The target is YecD, a bacterial protein of the isochorismatase family. Its site is a patch of helices and adjoining loops, addressed here by a 113-residue nanobody. All structures and binding effects described below are computed, and none has been measured.

Target sequence: MKSALLVIDVQEGLFTPPPADAGAVVERINRLSAGARKAGAPVIFIQHQTAHQELPHGSDAWRLHAGLQVEEGDHRVEKTTPDSFLRTRLGPLLIANGVSRLVICGYSTEFCVDTTTRRAAGLGYPVTLAADAHTSHDKPHASGRQIREHHNATLSNIESFGVAINALPTADVRF

Starting nanobody sequence: QVQLQESGGGLVQAGGSLRLSCAASGNTFGLFAMGWYRQAPGKEREFVAAIDESGVTDYADSVKGRFTISRDNAKNTVYLQMNSLKPEDTAVYYCASGAAKYWGQGTQVTVSS

Predicted structure:
């Protein structure tokens, strides 16, 4: 089975101000992407964009976070919803690269990471969620760390998709 | 369960055209992306074209401008229109779903010089 790494929405505007553990999360994402490239697994950076305001295509806010290590062979996918597959080239790109399972990391845990993880499982992709490599901002009802911990437990407990969702620390993720 | 069945292969002269079909049957609810691959004798299977349920496509460089992938969601069928065929297009063509979950049996395309 061939894996791909999805790095969801790790973008300048979304990390300004920084979400919970931002520096550590970016460092872990760089460890994941390096591991993926070494194993011949595609690295796919997903960028969210809006028609106006926060994340217009091509703006400084829209650009990938400067701390990310990006290599020439990596892929970019642009999206306008929390679902990285919906009306994007992600589905065809995964087919073109012979991908049959996914490793997911990025931002935000409770929106784009959550939505894309569930969608991937529903489409038949086994998912490894990098448990310490996704994050969110603190909210009035929960800290970013609480949100991350909750989603690691919840997403990995969903059994009815017919494929597994596992939540593993970055150090335990294999490509 | 989903079953994928290719058809439309055959023998064709160089410069000619063929249209392959991939019919999906069974529980096709939620089929999202579909693709065509090919395998020539003694070679590894290679990607040809892919399409998602919204019509977003991707193509291998070797077939761009000559092949067109399309789908008819009402019929659960994906097509590959192959124009300007060359002898190097000779292969068994396979239809597959995303995540490599379901594969067809393959259909032979032979392009004579």
């Amino acid at each position: 089975m061939k894996s791909a790494l999805l790095v969801i929405d790790v973008q300048e505007g979304l990390f300004t101000p920084p979400p919970a553990d931002a520096g550590a999360v970016v460092e872990r994402i760089n460890r994941l992407s390096a591991g993926a490239r070494k194993a011949g697994a595609p690295v796919i950076f997903i960028q969210h964009q809006t028609a106006h305001q926060e994340l217009p295509h091509g703006s400084d806010a829209w650009r990938l976070h400067a701390g990310l290590q990006v290599e020439e062979g990596d892929h970019r996918v642009e999206k306008t919803t929390p679902d990285s597959f919906l009306r994007t080239r992600l589905g065809p790109l995964l087919i073109a690269n012979g991908v049959s399972r996914l490793v997911i990391c990025g931002y935000s845990t409770e929106f784009c990471v959550d939505t894309t993880t569930r969608r991937a499982a529903g489409l038949g992709y086994p998912v490894t969620l990098a448990a310490d490599a996704h994050t969110s901002h603190d909210k009035p009802h929960a800290s970013g760390r609480q949100i991350r911990e909750h989603h690691n437990a919840t997403l990995s407990n969903i059994e009815s998709f017919g494929v597994a969702i596992n939540a593993l620390p970055t150090a335990d993720v294999r490509f | 369960q989903v079953q994928l069945q290719e058809s439309g292969g055959g023998l064709v002269q160089a410069g000619g055209s063929l249209r392959l079909s991939c019919a999906a049957s069974g529980n096709t609810f939620g089929l999202f992306a579909m693709g065509w691959y090919r395998q020539a004798p003694g070679k590894e299977r290679e990607f040809v074209a892919a399409i998602d349920e919204s019509g977003v496509t991707d193509y291998a460089d070797s077939v761009k401008g000559r092949f067109t992938i399309s789908r008819d969601n009402a019929k659960n069928t994906v097509y590959l229109q192959m124009n300007s065929l060359k002898p190097e297009d000779t292969a068994v063509y396979y239809c597959a779903s995303g995540a490599a979950k379901y594969w067809g049996q393959g259909t032979q395309v032979t392009v004579s010089s």

Numbering is sequential along each chain and follows no antibody scheme. Initially, the target's Ile95 is surrounded by the binder's Ala33, Tyr37, Phe47 and Ala50. Nearby, CDR1 meets target Phe85 and Leu123, CDR2 meets target Arg89 and Pro92, and CDR3 meets target Tyr125. Each variant is built from the running best, at first this starting design, and compared with it.

The first variant combines A50W in CDR2 with A99L in CDR3. Ala50 rests on target Pro92 and Ile95, while Ala99 lies against target Tyr125 and forms a backbone hydrogen bond with it. The variant is predicted to bind far less strongly than the running best. No reliable pose emerges; either larger side chain could crowd a close contact, but their effects cannot be separated.

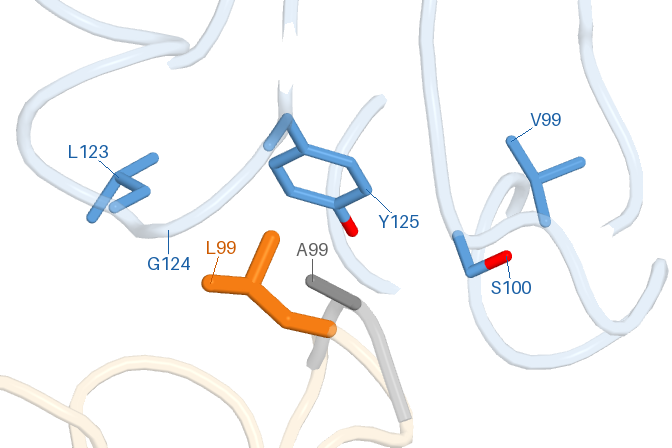
A99L is overlaid on the earlier pose near target Leu123, Gly124 and Tyr125, with the old side chain gray, the new one orange and target residues blue. Each close-up shows one of several predicted models, with close polar atoms joined by dashes; the discussion ignores those that don't recur across predictions.

In CDR1, G30P alters a glycine that grazes target Leu123, and F32L a ring that contacts target Phe85 and Leu123. Together they leave predicted binding about as it is, and neither is kept. Pro30 has no persistent contact, while Leu32 retains both partners and adds target Arg119, suggesting that an aliphatic group can also cover this patch.

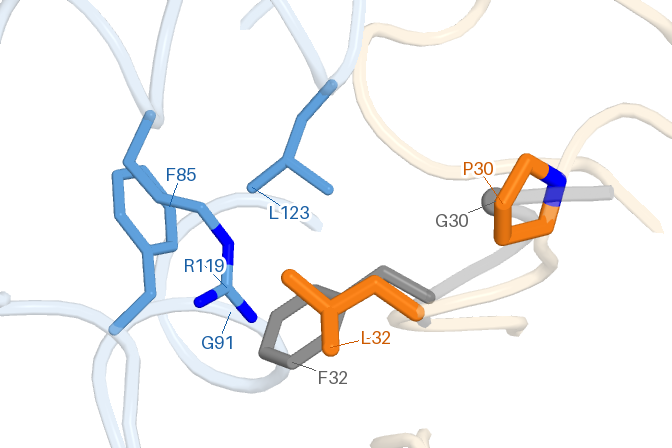
F32L and G30P are shown with target Phe85, Gly91, Arg119 and Leu123.

F32Y alone adds a hydroxyl to the same ring beside target Phe85 and Leu123. With it, the binder is expected to bind less tightly, so Phe32 stays. The pose is uncertain, although a polar group may be costly to bury against these nonpolar neighbors.

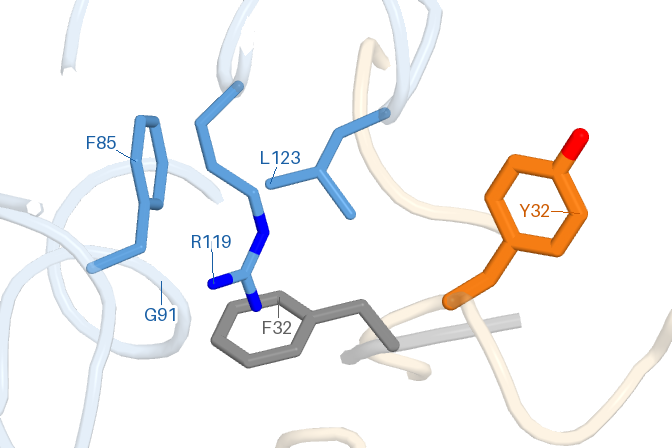
F32Y appears among target Phe85, Gly91, Arg119 and Leu123.

A50Y replaces the alanine on target Pro92 and Ile95, and G98L a CDR3 glycine in marginal contact with target Ile95 and Tyr125. The computed verdict on this pair is strongly unfavorable. The binder cannot be placed with confidence, plausibly because one or both positions lack room for a large side chain.

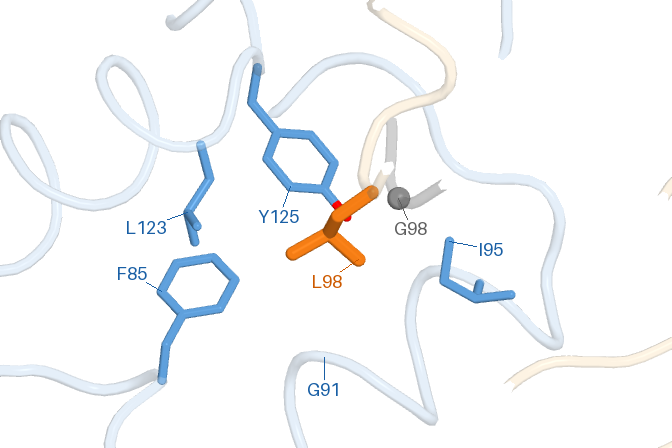
G98L is shown with target Phe85, Ile95, Leu123 and Tyr125.

I51E and T57Q change two CDR2 residues that only brush target Pro92. This variant is modelled as binding far less strongly than the running best. It has no dependable pose, and such slight original contacts do not explain the loss. Position 51 usually faces a nanobody's core, so a charge there might disturb the loop's support.

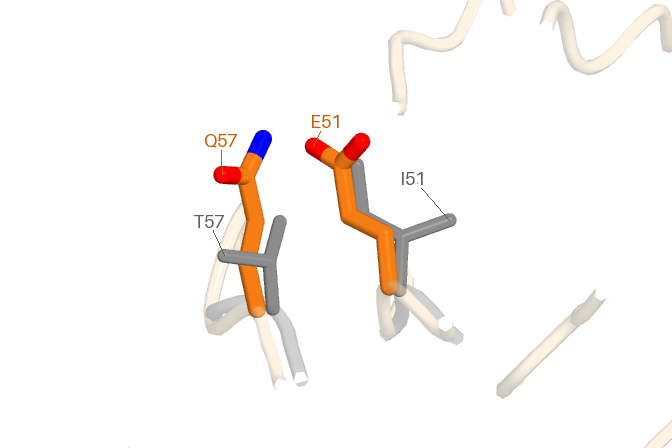
I51E and T57Q are shown, with no target residue near enough to draw.

A100L and K101R lie in CDR3, where Ala100 scarcely reaches target Val99 and Ser100, and Lys101 has no stable partner. The pair greatly strengthens predicted binding and enters the running best. Leu100 now lies against target Ile95 and Gly98, and Arg101 against target Gly124. Binder Phe32 loses target Phe85, and binder Ala99 its hydrogen bond to target Tyr125. The added packing probably outweighs these losses, though neither mutation can be credited alone.

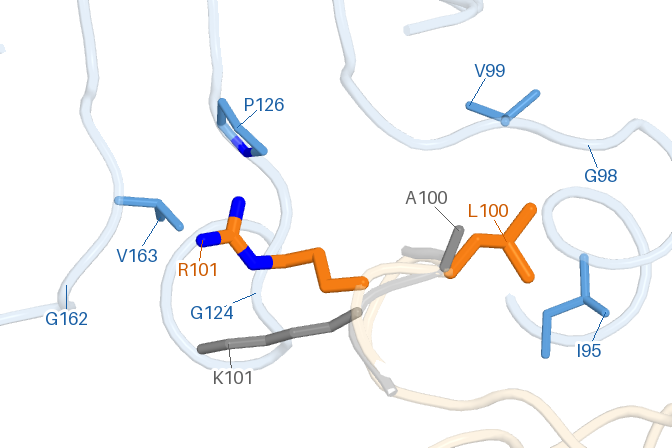
A100L and K101R appear with target Ile95, Gly98, Val99 and Gly124.

V56I adds one carbon to a CDR2 residue that currently touches target Arg89 and Pro92. With V56I, tighter binding is expected, and the mutation is carried forward. Ile56 lies along target Arg87, Thr88 and Arg89, so its extra length appears to fit this loop better.

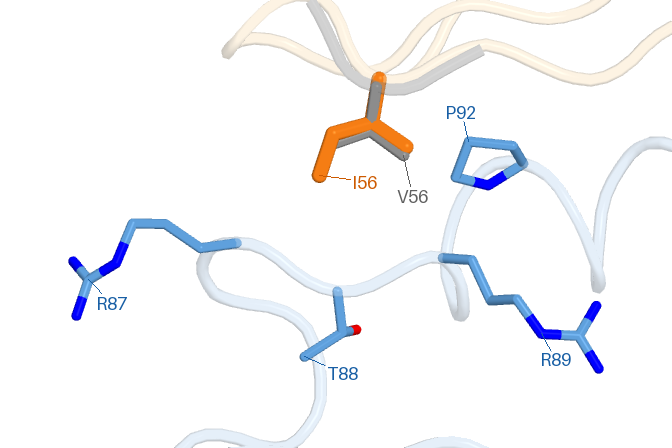
V56I is shown beside target Arg87, Thr88, Arg89 and Pro92.

G98Y and L100Y put two tyrosines into CDR3. The binder's Gly98 skims target Leu123 and Gly124, while its Leu100 contacts target Ile95 and Gly98. The prediction is strongly unfavorable, and the variant is dropped. No trustworthy pose results. Crowding at binder position 98 would also fit the earlier G98L variant, but both changes come with a second mutation.

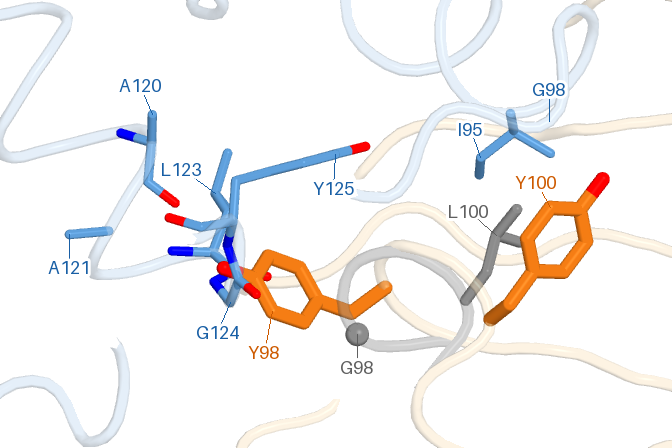
G98Y and L100Y are overlaid on the earlier pose near target Ile95, Gly98, Leu123 and Tyr125.

F29H changes a CDR1 residue with no lasting target contact, and D58E lengthens a CDR2 acid resting on target Pro92. The variant is predicted to bind more strongly and becomes the running best. His29 still has no steady partner, whereas Glu58 keeps Pro92 and forms a salt bridge with target Arg89. Elsewhere, binder Phe32 regains target Phe85, and binder Tyr37 gains a hydrogen bond to the backbone of target Gly98. Binder Ala99 recovers its bond to target Tyr125 but leaves target Gly124, and binder Glu53 loses a salt bridge with target Arg119. Glutamate's longer reach is a plausible contributor, though it is not isolated from these other changes.

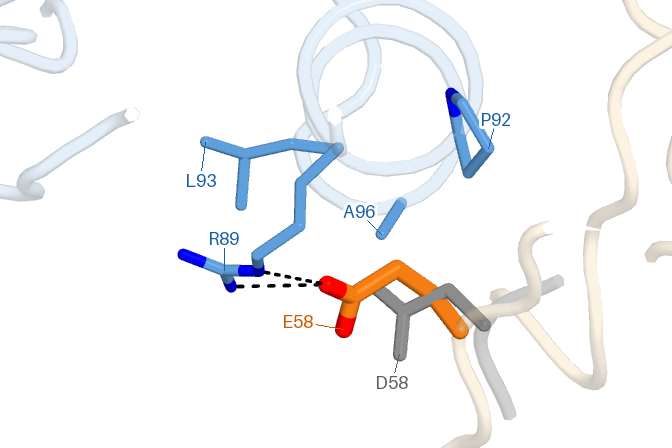
D58E is shown with target Arg89, Pro92, Leu93 and Ala96.

A50M exchanges the methyl group on target Pro92 and Ile95 for a long, flexible side chain. This single mutation greatly weakens predicted binding. No convincing pose remains, and since methionine is also nonpolar, size is the likely cause: the target helix seems to approach too closely to admit it.

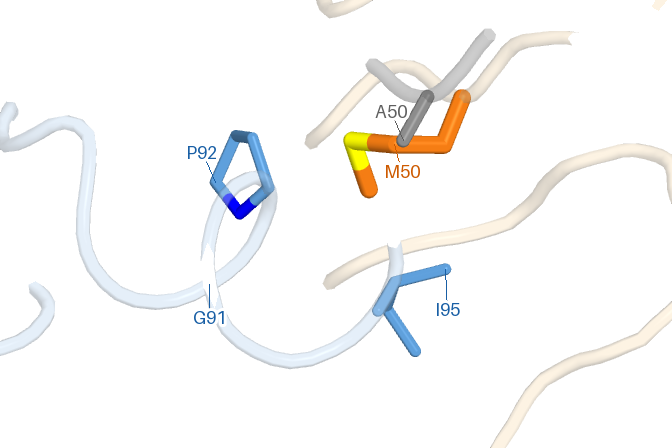
A50M appears beside target Gly91, Pro92 and Ile95.

G35D introduces an acid at a CDR1 glycine that lightly touches target Ile95. The binder is then expected to bind much less tightly, and the glycine is retained. The complex is poorly defined, perhaps because a carboxylate finds neither space nor enough water beside the isoleucine.

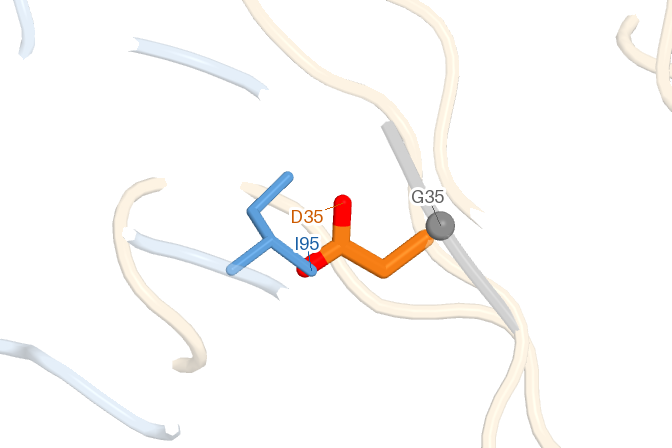
G35D is overlaid on the earlier pose beside target Ile95.

I56R replaces the isoleucine along target Arg87, Thr88 and Arg89, while S97K replaces a CDR3 serine just within reach of target Ile95. The computed verdict is unfavorable. Arg56 touches target Arg87 and Thr88 and hydrogen bonds to the former's backbone, but loses Arg89. Lys97 bonds to the backbone of target Leu123, and binder Ala99 regains target Gly124. These gains may fail to repay the cost of partly burying positive charge near an arginine-rich surface.

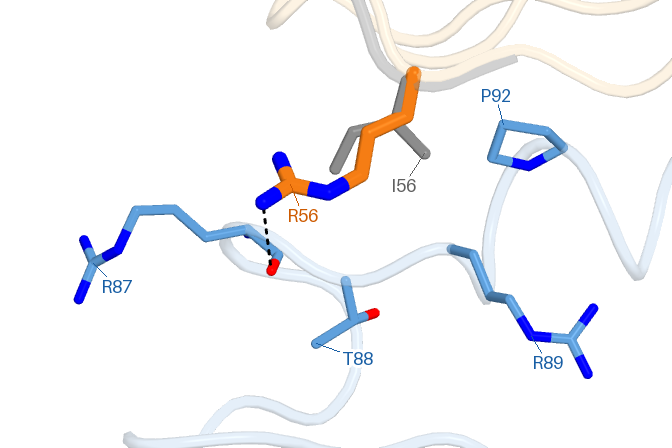
I56R is shown with target Arg87, Thr88, Arg89 and Pro92.

A33M enlarges a CDR1 residue on target Gly91, and L100N makes the side chain on target Gly98 polar. The variant is predicted to bind far less strongly than the running best. Met33 adds target Ile95 and Tyr125 to its contacts, but Asn100 hardly meets target Gly98 and Val99. Binder Tyr37 settles against target Ile95 and loses its hydrogen bond to target Gly98, and binder Ala99 loses its bond to target Tyr125. Reduced nonpolar packing at position 100, displacement by methionine, or both could be responsible.

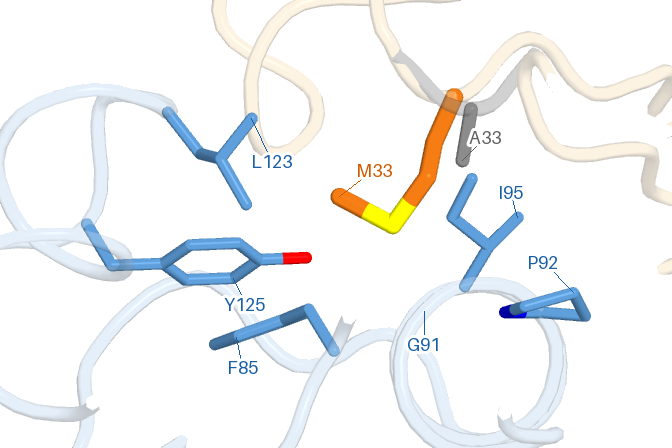
A33M appears among target Phe85, Gly91, Ile95 and Tyr125.

L100N is next paired with F32Y, altering the contact with target Gly98 and that with target Phe85 and Leu123. This combination sharply weakens computed binding. Tyr32 keeps both partners and adds target Gly91, while Asn100 only skirts target Gly98, Val99 and Ser100. Binder Tyr37 again trades its bond to target Gly98 for contact with target Ile95. The recurrence points toward asparagine, although F32Y carries a predicted penalty of its own.

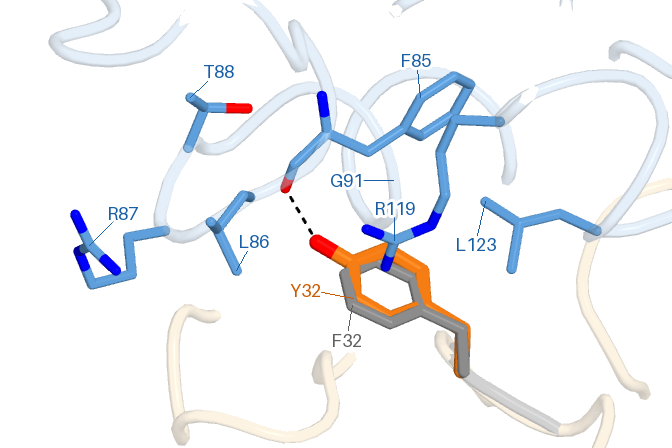
F32Y is shown with target Phe85, Gly91, Arg119 and Leu123.

A50Y and D52I both change CDR2 residues lying on target Pro92, with Ala50 also touching target Ile95. With these mutations, much looser binding is expected. No pose is well supported. Bulk at position 50 could account for the result, as with methionine, which leaves the effect of D52I unknown.

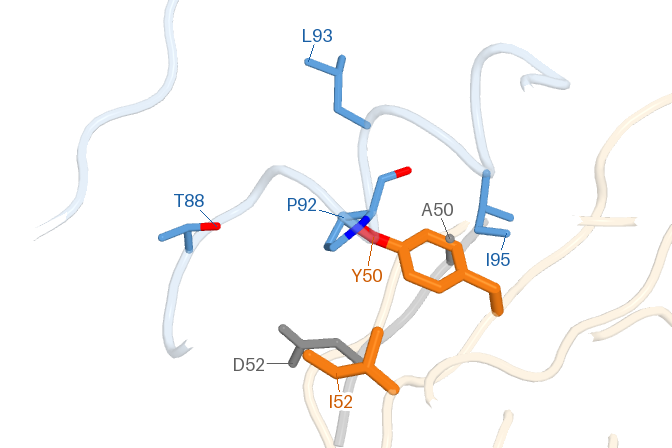
A50Y and D52I appear with target Thr88, Pro92, Leu93 and Ile95.

E58Q removes the charge paired with target Arg89, and L100F substitutes a ring for the leucine on target Gly98. The predicted verdict is roughly neutral, and the running best stands. Gln58 touches target Pro92 and Ala96 without a salt bridge, while Phe100 spreads over target Ile95, Gly98 and Val99. Broader packing may offset the lost bridge, or both changes may matter little.

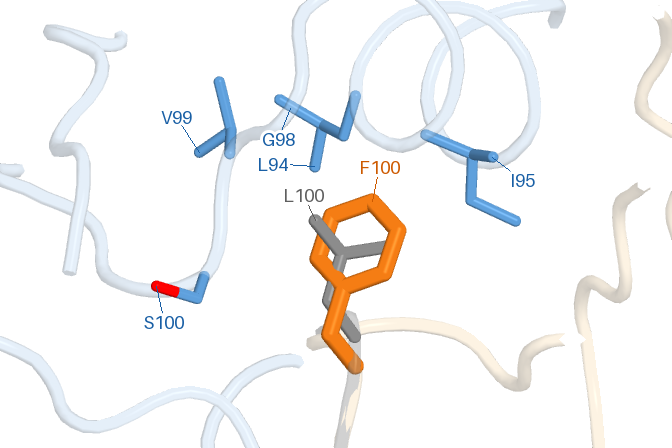
L100F is shown with target Ile95, Gly98 and Val99.

E58D shortens the acid that meets target Arg89 and Pro92, again alongside L100F at the contact with target Gly98. This variant is predicted to bind about as strongly as the running best and is not adopted. Asp58 retains only target Pro92, and Phe100 makes the same three contacts as before. The salt bridge thus appears dispensable, at least when phenylalanine occupies position 100.

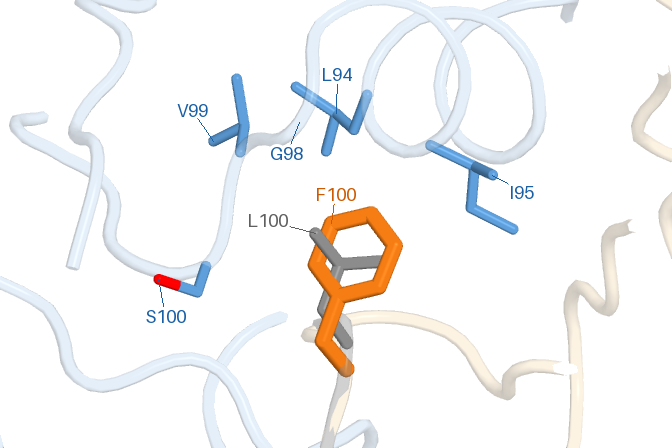
L100F appears beside target Leu94, Ile95, Gly98, Val99 and Ser100.

The best design overall carries F29H, V56I, D58E, A100L and K101R. It is predicted to bind far better than the starting nanobody, and its interface is modelled with confidence.

Final nanobody sequence: QVQLQESGGGLVQAGGSLRLSCAASGNTHGLFAMGWYRQAPGKEREFVAAIDESGITEYADSVKGRFTISRDNAKNTVYLQMNSLKPEDTAVYYCASGALRYWGQGTQVTVSS

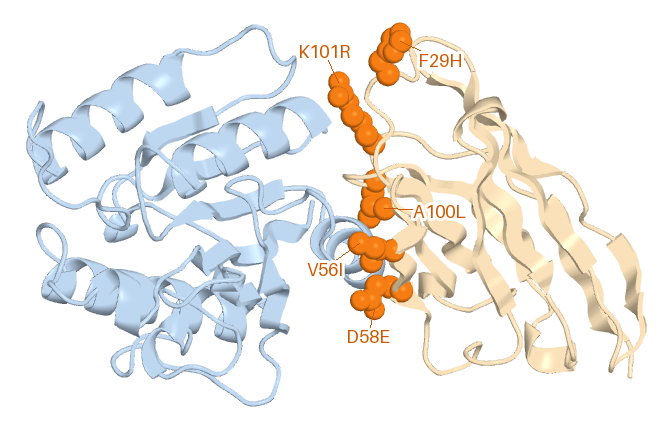
The whole final complex shows the target in pale blue and the binder in pale orange, with side chains that differ from the start as orange spheres.

The predictions favor a binder that fits closely over the target helix bearing Gly91, Pro92, Ile95 and Ala96. The binder's Ala33, Phe47, Ala50 and Asp52 provide this fit, with the clearest need for a small side chain at position 50. Hydrogen bonds run from binder Tyr37 to the backbone of target Ile95 and Gly98, and from binder Ala99 to target Tyr125.

Around this center, the preferred binder side chains are mostly nonpolar: phenylalanine or perhaps leucine at 32 for target Phe85 and Leu123, isoleucine at 56 for the target's Arg87 to Arg89 stretch, and leucine or phenylalanine at 100 for target Gly98. Binder Arg101 and Glu58 belong to favorable pairs, though neither is shown to be necessary. The predictions argue against bulk at binder position 50, aspartate at 35 and tyrosine at 32. On the weaker evidence of paired mutations, they also discourage large residues at 33, 98 and 99, asparagine at 100, and new charges at 51, 56 and 97.